Target, a bacterial DUF116 domain-containing protein: MGEAGLAGIPPAERVLLLPHCLRPSQTCPGRSSRDGFQCPEDCGERCGIRSLRTEALRLGYKGVCVAPGGALALRFVREVRPRAVVAIACAKELREGEEALADLGPAPPFVAVVPLSRDGCVDTEVNLDAALALLRAGIP

Starting binder, a 72-residue minibinder: QTLLEMMYDEMFKRLYMRMMRLGRMIDDIRNSPEPHSRRNRRRIARLERMKDRLLMRMLRIVDVSGGKLYNQ

Structure prediction before any mutation:
Amino acid sequence: MGEAGLAGIPPAERVLLLPHCLRPSQTCPGRSSRDGFQCPEDCGERCGIRSLRTEALRLGYKGVCVAPGGALALRFVREVRPRAVVAIACAKELREGEEALADLGPAPPFVAVVPLSRDGCVDTEVNLDAALALLRAGIP
Amino acid sequence: QTLLEMMYDEMFKRLYMRMMRLGRMIDDIRNSPEPHSRRNRRRIARLERMKDRLLMRMLRIVDVSGGKLYNQ
């Protein structure tokens, strides 16, 4: 959903929002701080967050946020001011995020979504091929 | 990094770890025999409200400390 709306928006004007629950909870060496979630360069973990973040940056995305909740993701979107948001989230987070993005003003960013394939609060999953396809949408 | 910034980072980290613990508790209920019972729906709702309160406190720390929520 939303692939057509991305076609006119270059990657440099897009951001990727990833939910924190997608991290492998037992093995992830990432650090969380008031500056967000950081994947260390020496991470040996093969996970959806690393895969999707790497592809978004390779494509030239303006930024990537791994957020524990919609209010923190909104903070990121307000500061980066993208024209489009590619979001991976569960249904609850998508609805909360939609409401929060409507509060950004009269011209909120375009939002394209990939739902989680396994829902929950910890160790969730996403269809990686579908998410990668959405990241690449509208890019020759 | 100033002492004040270090205090804000530690506060954020503690709230984050509490949120993750609440998430595991919710998932444990969802994986139990009757996840949709009235009792378990109420337990999940209570835990979700606790998570929301922690999230709002984390947002306030970002706001007052000048933190940025992006991964470069």

The site combined exposed loops with a helical patch. The binder's first helix ran from target Ser32, Ser33 and Arg34, past Pro68, to the loop bearing Cys121 and Val122. Its second helix lay against target Gly69, Leu72 and Arg75, and its tail reached target Asp35, Phe37, Arg53, Val64 and Phe76.

All structures and binding effects were computed, not measured. Each mutant was made from the baseline, the best binder up to that point, and compared with it.

## Mutant 1

Asp9Tyr/Arg30Met made the modelled interaction much weaker. Binder Asp9 had formed a salt bridge with target Arg34, while binder Arg30 only grazed target Cys121. The mutant could not be placed reliably. Losing the charge pair was the likelier cause, although the two mutations were not separated.

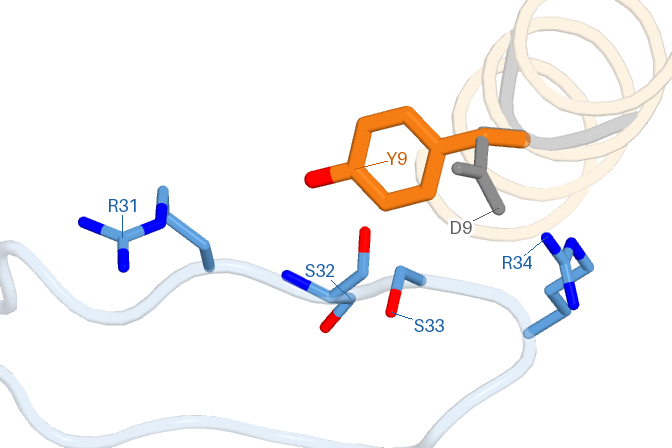
Asp9Tyr overlaid on the baseline pose near target Ser33 and Arg34, with the old side chain gray, the new one orange and target residues blue. Throughout, dashed lines are the polar contacts of just the one model drawn; the description keeps to bonds found in a majority of the models.

## Mutant 2

With Asn71Leu, the design was far less likely to bind, by the model. In the binder's tail, Asn71 had hydrogen-bonded to the backbone of target Phe37 and paired its own backbone with target Val64. Leucine is similar in size but lacks the amide, so it probably removed a polar anchor.

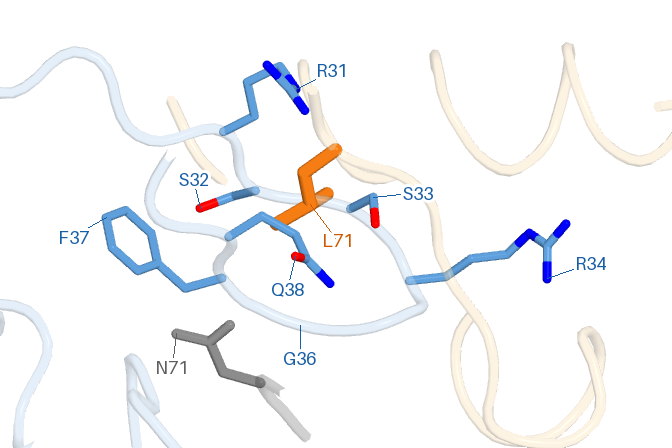
Asn71Leu on the baseline pose, near target Gly36, Phe37 and Gln38.

## Mutant 3

Tyr70Asn strengthened the modelled interaction and became the baseline. Both side chains rested against target Phe76, so this tail position apparently needed no ring. Elsewhere, binder Phe12 gained contact with target Gly36 and binder Met20 with target Val122, while binder Val62 left target Arg34. The smaller residue may have let the binder settle differently.

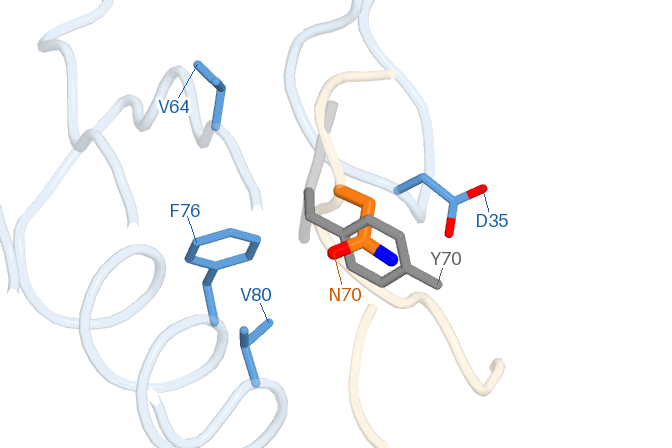
Tyr70Asn with target Asp35, Val64 and Phe76.

## Mutant 4

The model rated Met17Glu/Leu69Phe much less likely to bind. Binder Met17 had no lasting contact, but Leu69 in the tail had nestled among target Leu72, Arg75 and Phe76. A rigid ring may have crowded that space, though no dependable structure emerged and the new glutamate could also have contributed.

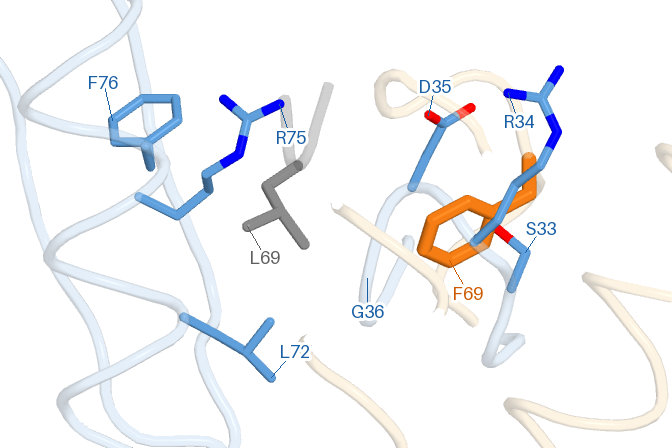
Leu69Phe on the baseline pose, among target Leu72, Arg75 and Phe76.

## Mutant 5

Asp9Ile/Phe12Tyr sharply weakened the modelled interaction. On the first helix, Asp9 had held target Arg34 by a salt bridge and a hydrogen bond to its backbone, and isoleucine could supply neither. Binder Phe12 had lain across target Ser32 to Arg34, Gly36 and Leu72, where an added hydroxyl might not fit. Either mutation could have been responsible.

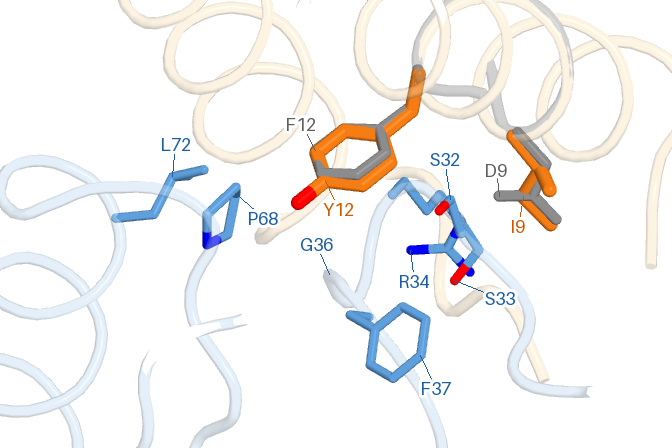
Asp9Ile/Phe12Tyr on the baseline pose, beside target Ser32, Arg34 and Leu72.

## Mutant 6

Glu5Trp/Arg30Ser left the design far less likely to bind, by the model. Binder Glu5 had been another salt-bridge partner of target Arg34, whereas binder Arg30 only skimmed target Gly120 and Cys121. Tryptophan's bulk or serine's poorer helix-forming tendency may have mattered, but the mutant's placement was too uncertain to tell.

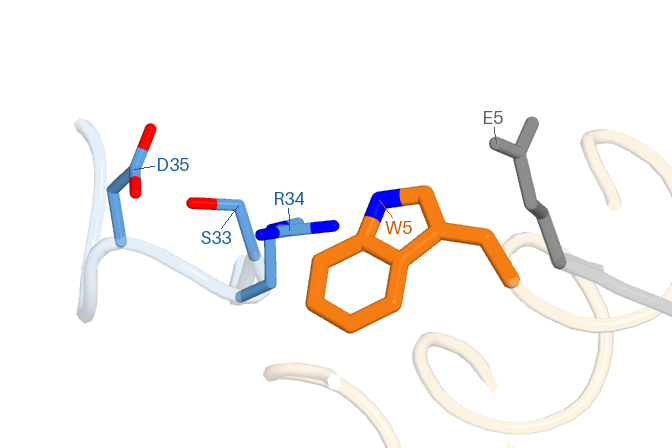
Glu5Trp with target Ser33, Arg34 and Asp35.

## Mutant 7

After Leu55His, the modelled interaction was much weaker. From the second helix, Leu55 had covered target Pro68, Gly69, Ala71 and Leu72. That largely nonpolar surface presumably suited an aliphatic side chain better than a flat, polar ring in need of hydrogen-bond partners.

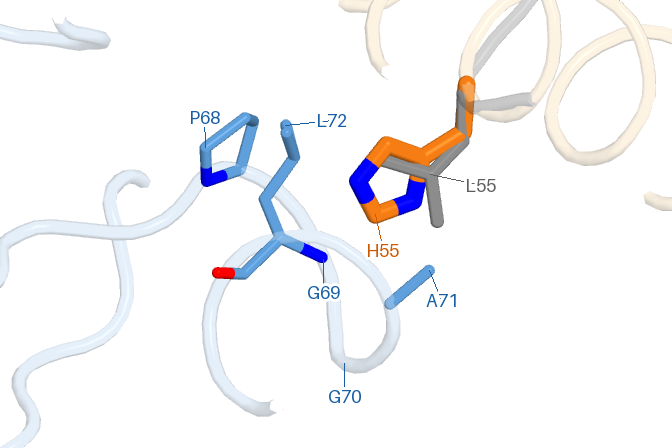
Leu55His on the baseline pose, against target Pro68 to Leu72.

## Mutant 8

Phe12Tyr/Asp63Tyr made binding far less likely, by the model. Replacing Asp63 on the second helix removed the charge that had paired with target Arg75. Phe12Tyr had now appeared in two poor mutants, each time alongside the loss of an acidic residue, so its own effect remained unresolved.

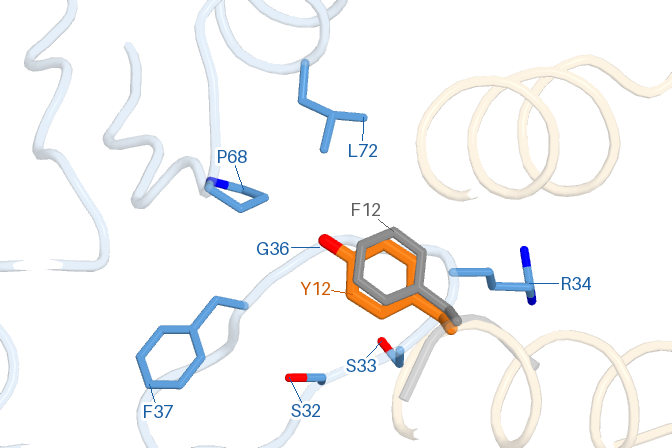
Phe12Tyr on the baseline pose, near target Ser32, Arg34, Gly36 and Leu72.

## Mutant 9

The modelled interaction got weaker with Glu48Leu/Leu59Phe. Both sat on the second helix, where Glu48 made no consistent contact and Leu59 leaned on target Leu72 and Arg75. No trustworthy complex was obtained. As in mutant 4, a ring may have been too bulky for this patch, but again a second mutation clouded the comparison.

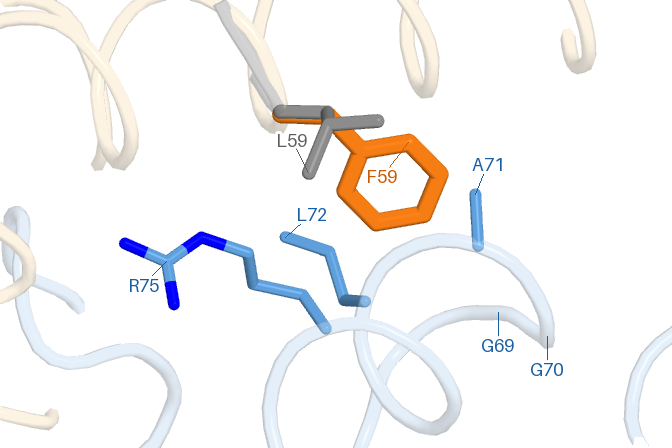
Leu59Phe on the baseline pose, beside target Leu72 and Arg75.

## Mutant 10

Glu5Gln/Asp27Phe made the modelled interaction much stronger, and both mutations entered the baseline. Binder Gln5 stayed against target Arg34 without the salt bridge. Binder Phe27 gave up aspartate's hydrogen bonds to the backbone of target Cys121 and Val122 and packed against the valine instead. Covering that nonpolar side chain may have outweighed the lost bonds. In the tail, Asn71 also gained contact with target Gln38 and Cys39.

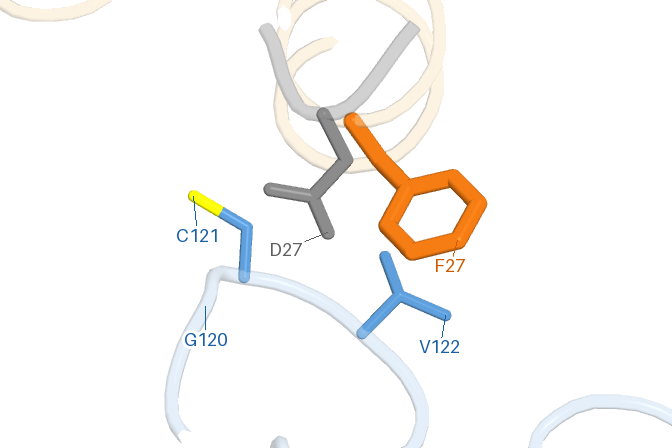
Asp27Phe with target Gly120, Cys121 and Val122.

## Mutant 11

The reversion Phe27Asp was far less likely to bind, by the model. It took the ring off target Val122 and left no well-defined complex. Because binder Gln5 was retained, the preceding gain appeared to depend on Phe27.

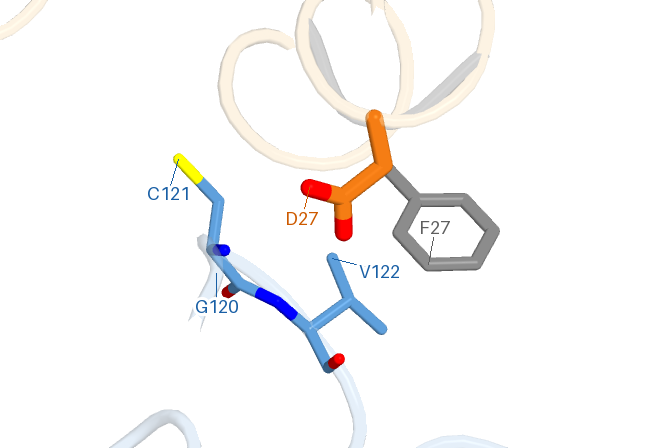
Phe27Asp on the baseline pose, near target Gly120 to Val122.

## Mutant 12

Leu22Val/Phe27Asp greatly weakened the modelled interaction. Leu22, on the first helix, had no regular partner on the target. Removing the ring from target Val122 had been enough for a large loss in mutant 11, and valine at binder position 22 did not rescue it.

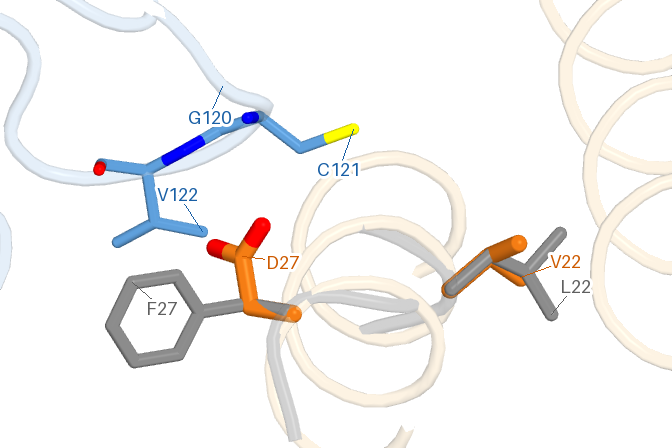
Leu22Val/Phe27Asp on the baseline pose, with target Gly120 to Val122.

## Mutant 13

With Gly23Ala/Phe27Leu, binding was much less likely, by the model. Binder Gly23 had just brushed target Cys121 and Val122, so even a methyl group might have crowded that loop. Alternatively, leucine may have lacked the reach or shape of binder Phe27 against target Val122. There was no reliable structure to decide between these readings.

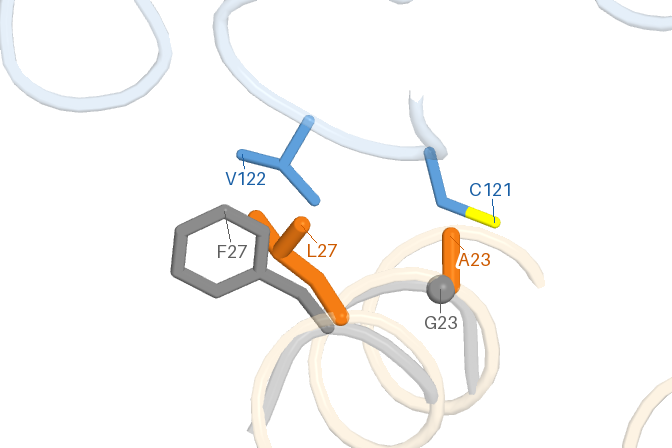
Gly23Ala/Phe27Leu on the baseline pose, beside target Cys121 and Val122.

## Mutant 14

Asp63Glu gave a far weaker modelled interaction. Binder Asp63 had formed a salt bridge with target Arg75, and glutamate kept the charge while adding a methylene group. This suggested that side-chain length mattered, although the known contact did not explain so large a drop.

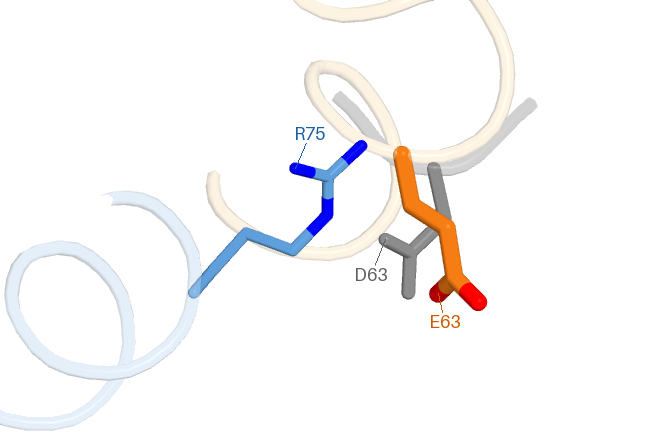
Asp63Glu on the baseline pose, facing target Arg75.

## Mutant 15

By the model, Phe12Leu/Tyr16Gln was much less likely to bind. The two rings had sat a turn apart on the first helix, Phe12 over target Ser32 to Arg34 and Gly36, and Tyr16 against target Ser32, Phe37 and Pro68. Smaller side chains probably left the middle of the interface underfilled, though their individual shares were unknown.

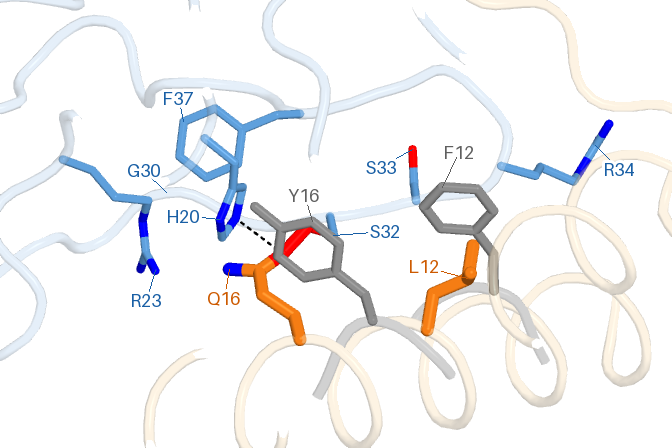
Phe12Leu/Tyr16Gln with target His20, Arg23, Ser32, Arg34 and Phe37.

## Mutant 16

The modelled interaction became much weaker with Asp9Asn/Leu55Glu. Binder Asn9 hydrogen-bonded to target Arg34 but lost the salt bridge. Binder Glu55 gave up leucine's contact with target Pro68 and bonded to the backbone of target Gly70, Ala71 and Leu72. These new bonds apparently did not repay the lost charge pair, the cost of taking a carboxylate out of water, or both.

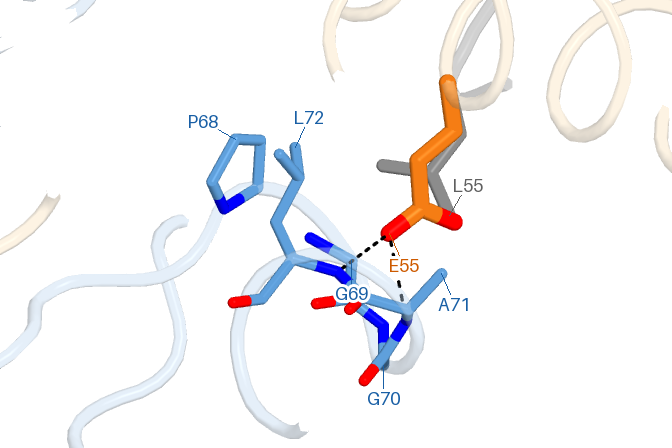
Leu55Glu against target Pro68 to Leu72.

## Mutant 17

Lys13Asp/Val64Arg left the modelled interaction essentially unchanged and was not kept. Binder Asp13 hydrogen-bonded to target Ser32, which lysine had scarcely reached, and binder position 64 stayed without a stable partner. Binder Tyr16 gained a hydrogen bond to target Arg23, while binder Leu59 lost target Leu72, so the changes may have offset one another.

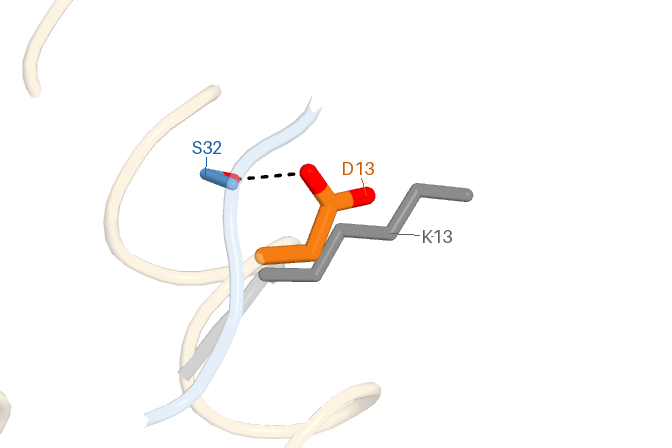
Lys13Asp beside target Ser32.

## Mutant 18

Met20Val/Phe27Asp was more likely to bind, by the model, and became the baseline. Binder Asp27 recovered its hydrogen bonds to the backbone of target Cys121 and Val122, and binder Tyr16 bonded to target His20 and Arg23. Phe27Asp alone had done badly on the same baseline, so Met20Val made the difference. Yet valine, like methionine before it, hardly met the target. Its effect was probably indirect, with the shorter side chain perhaps letting the first helix seat its polar groups better.

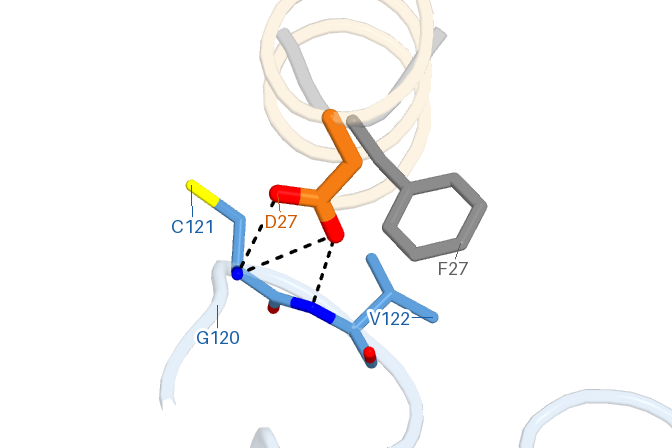
Phe27Asp with target Gly120, Cys121 and Val122.

## Mutant 19

Ser65Asp weakened the modelled interaction greatly. At the end of the second helix, aspartate added a salt bridge to serine's contact with target Arg34. However, binder Gln5 lost that arginine, and binder Asp9 lost its hydrogen bond to the arginine's backbone and came close to the like-charged target Asp35. The added charge seemed to disturb a loop that was already well engaged.

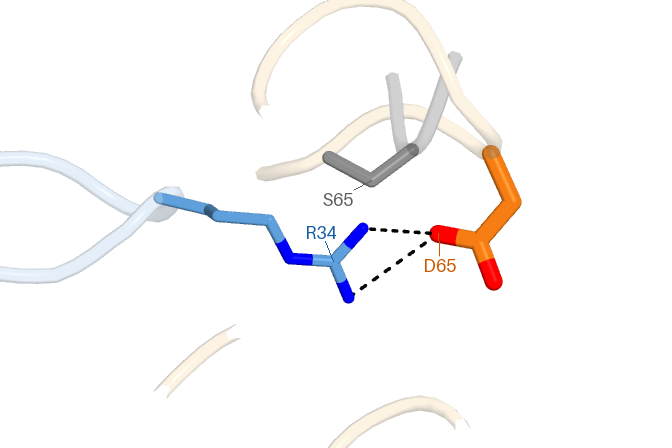
Ser65Asp beside target Arg34.

## The best design

Mutant 18 ranked highest: QTLLQMMYDEMFKRLYMRMVRLGRMIDDIRNSPEPHSRRNRRRIARLERMKDRLLMRMLRIVDVSGGKLNNQ

It differed from the start by Glu5Gln/Met20Val/Tyr70Asn. Its modelled interaction was far stronger, and its interface was predicted with confidence.

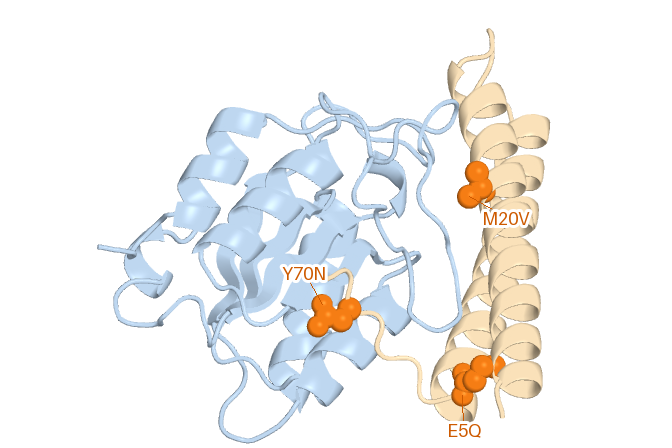
The whole final complex, with the target pale blue, the binder pale orange and the Glu5Gln/Met20Val/Tyr70Asn side chains as orange spheres.

## What the target wanted

On the binder's first helix, the predictions favored an acid at position 9 to hold target Arg34, with neutral Gln5 sufficient alongside it. Aromatic Phe12 and Tyr16 covered the target surface from Ser32 across to Pro68, although the evidence for all these positions came from paired mutations. The target loop at Cys121 and Val122 accepted two solutions: nonpolar packing by binder Phe27 with Met20 present or, better, hydrogen bonds to its backbone from binder Asp27 with Val20 present.

On the second helix and tail, they favored leucines at binder positions 55, 59 and 69 against the target patch of Pro68, Leu72, Arg75 and Phe76, and the short acid Asp63 opposite target Arg75. Asparagine was preferred to tyrosine at binder position 70, and to leucine at 71, where its amide bonded to the target backbone.

The predictions argued against histidine at binder position 55, a longer acid at 63 and an extra acid at 65. Less certainly, they disfavored glutamate at 55 and aromatic rings at 59 or 69. A new hydrogen bond or salt bridge did not ensure stronger predicted binding, particularly when it came at the expense of existing contacts.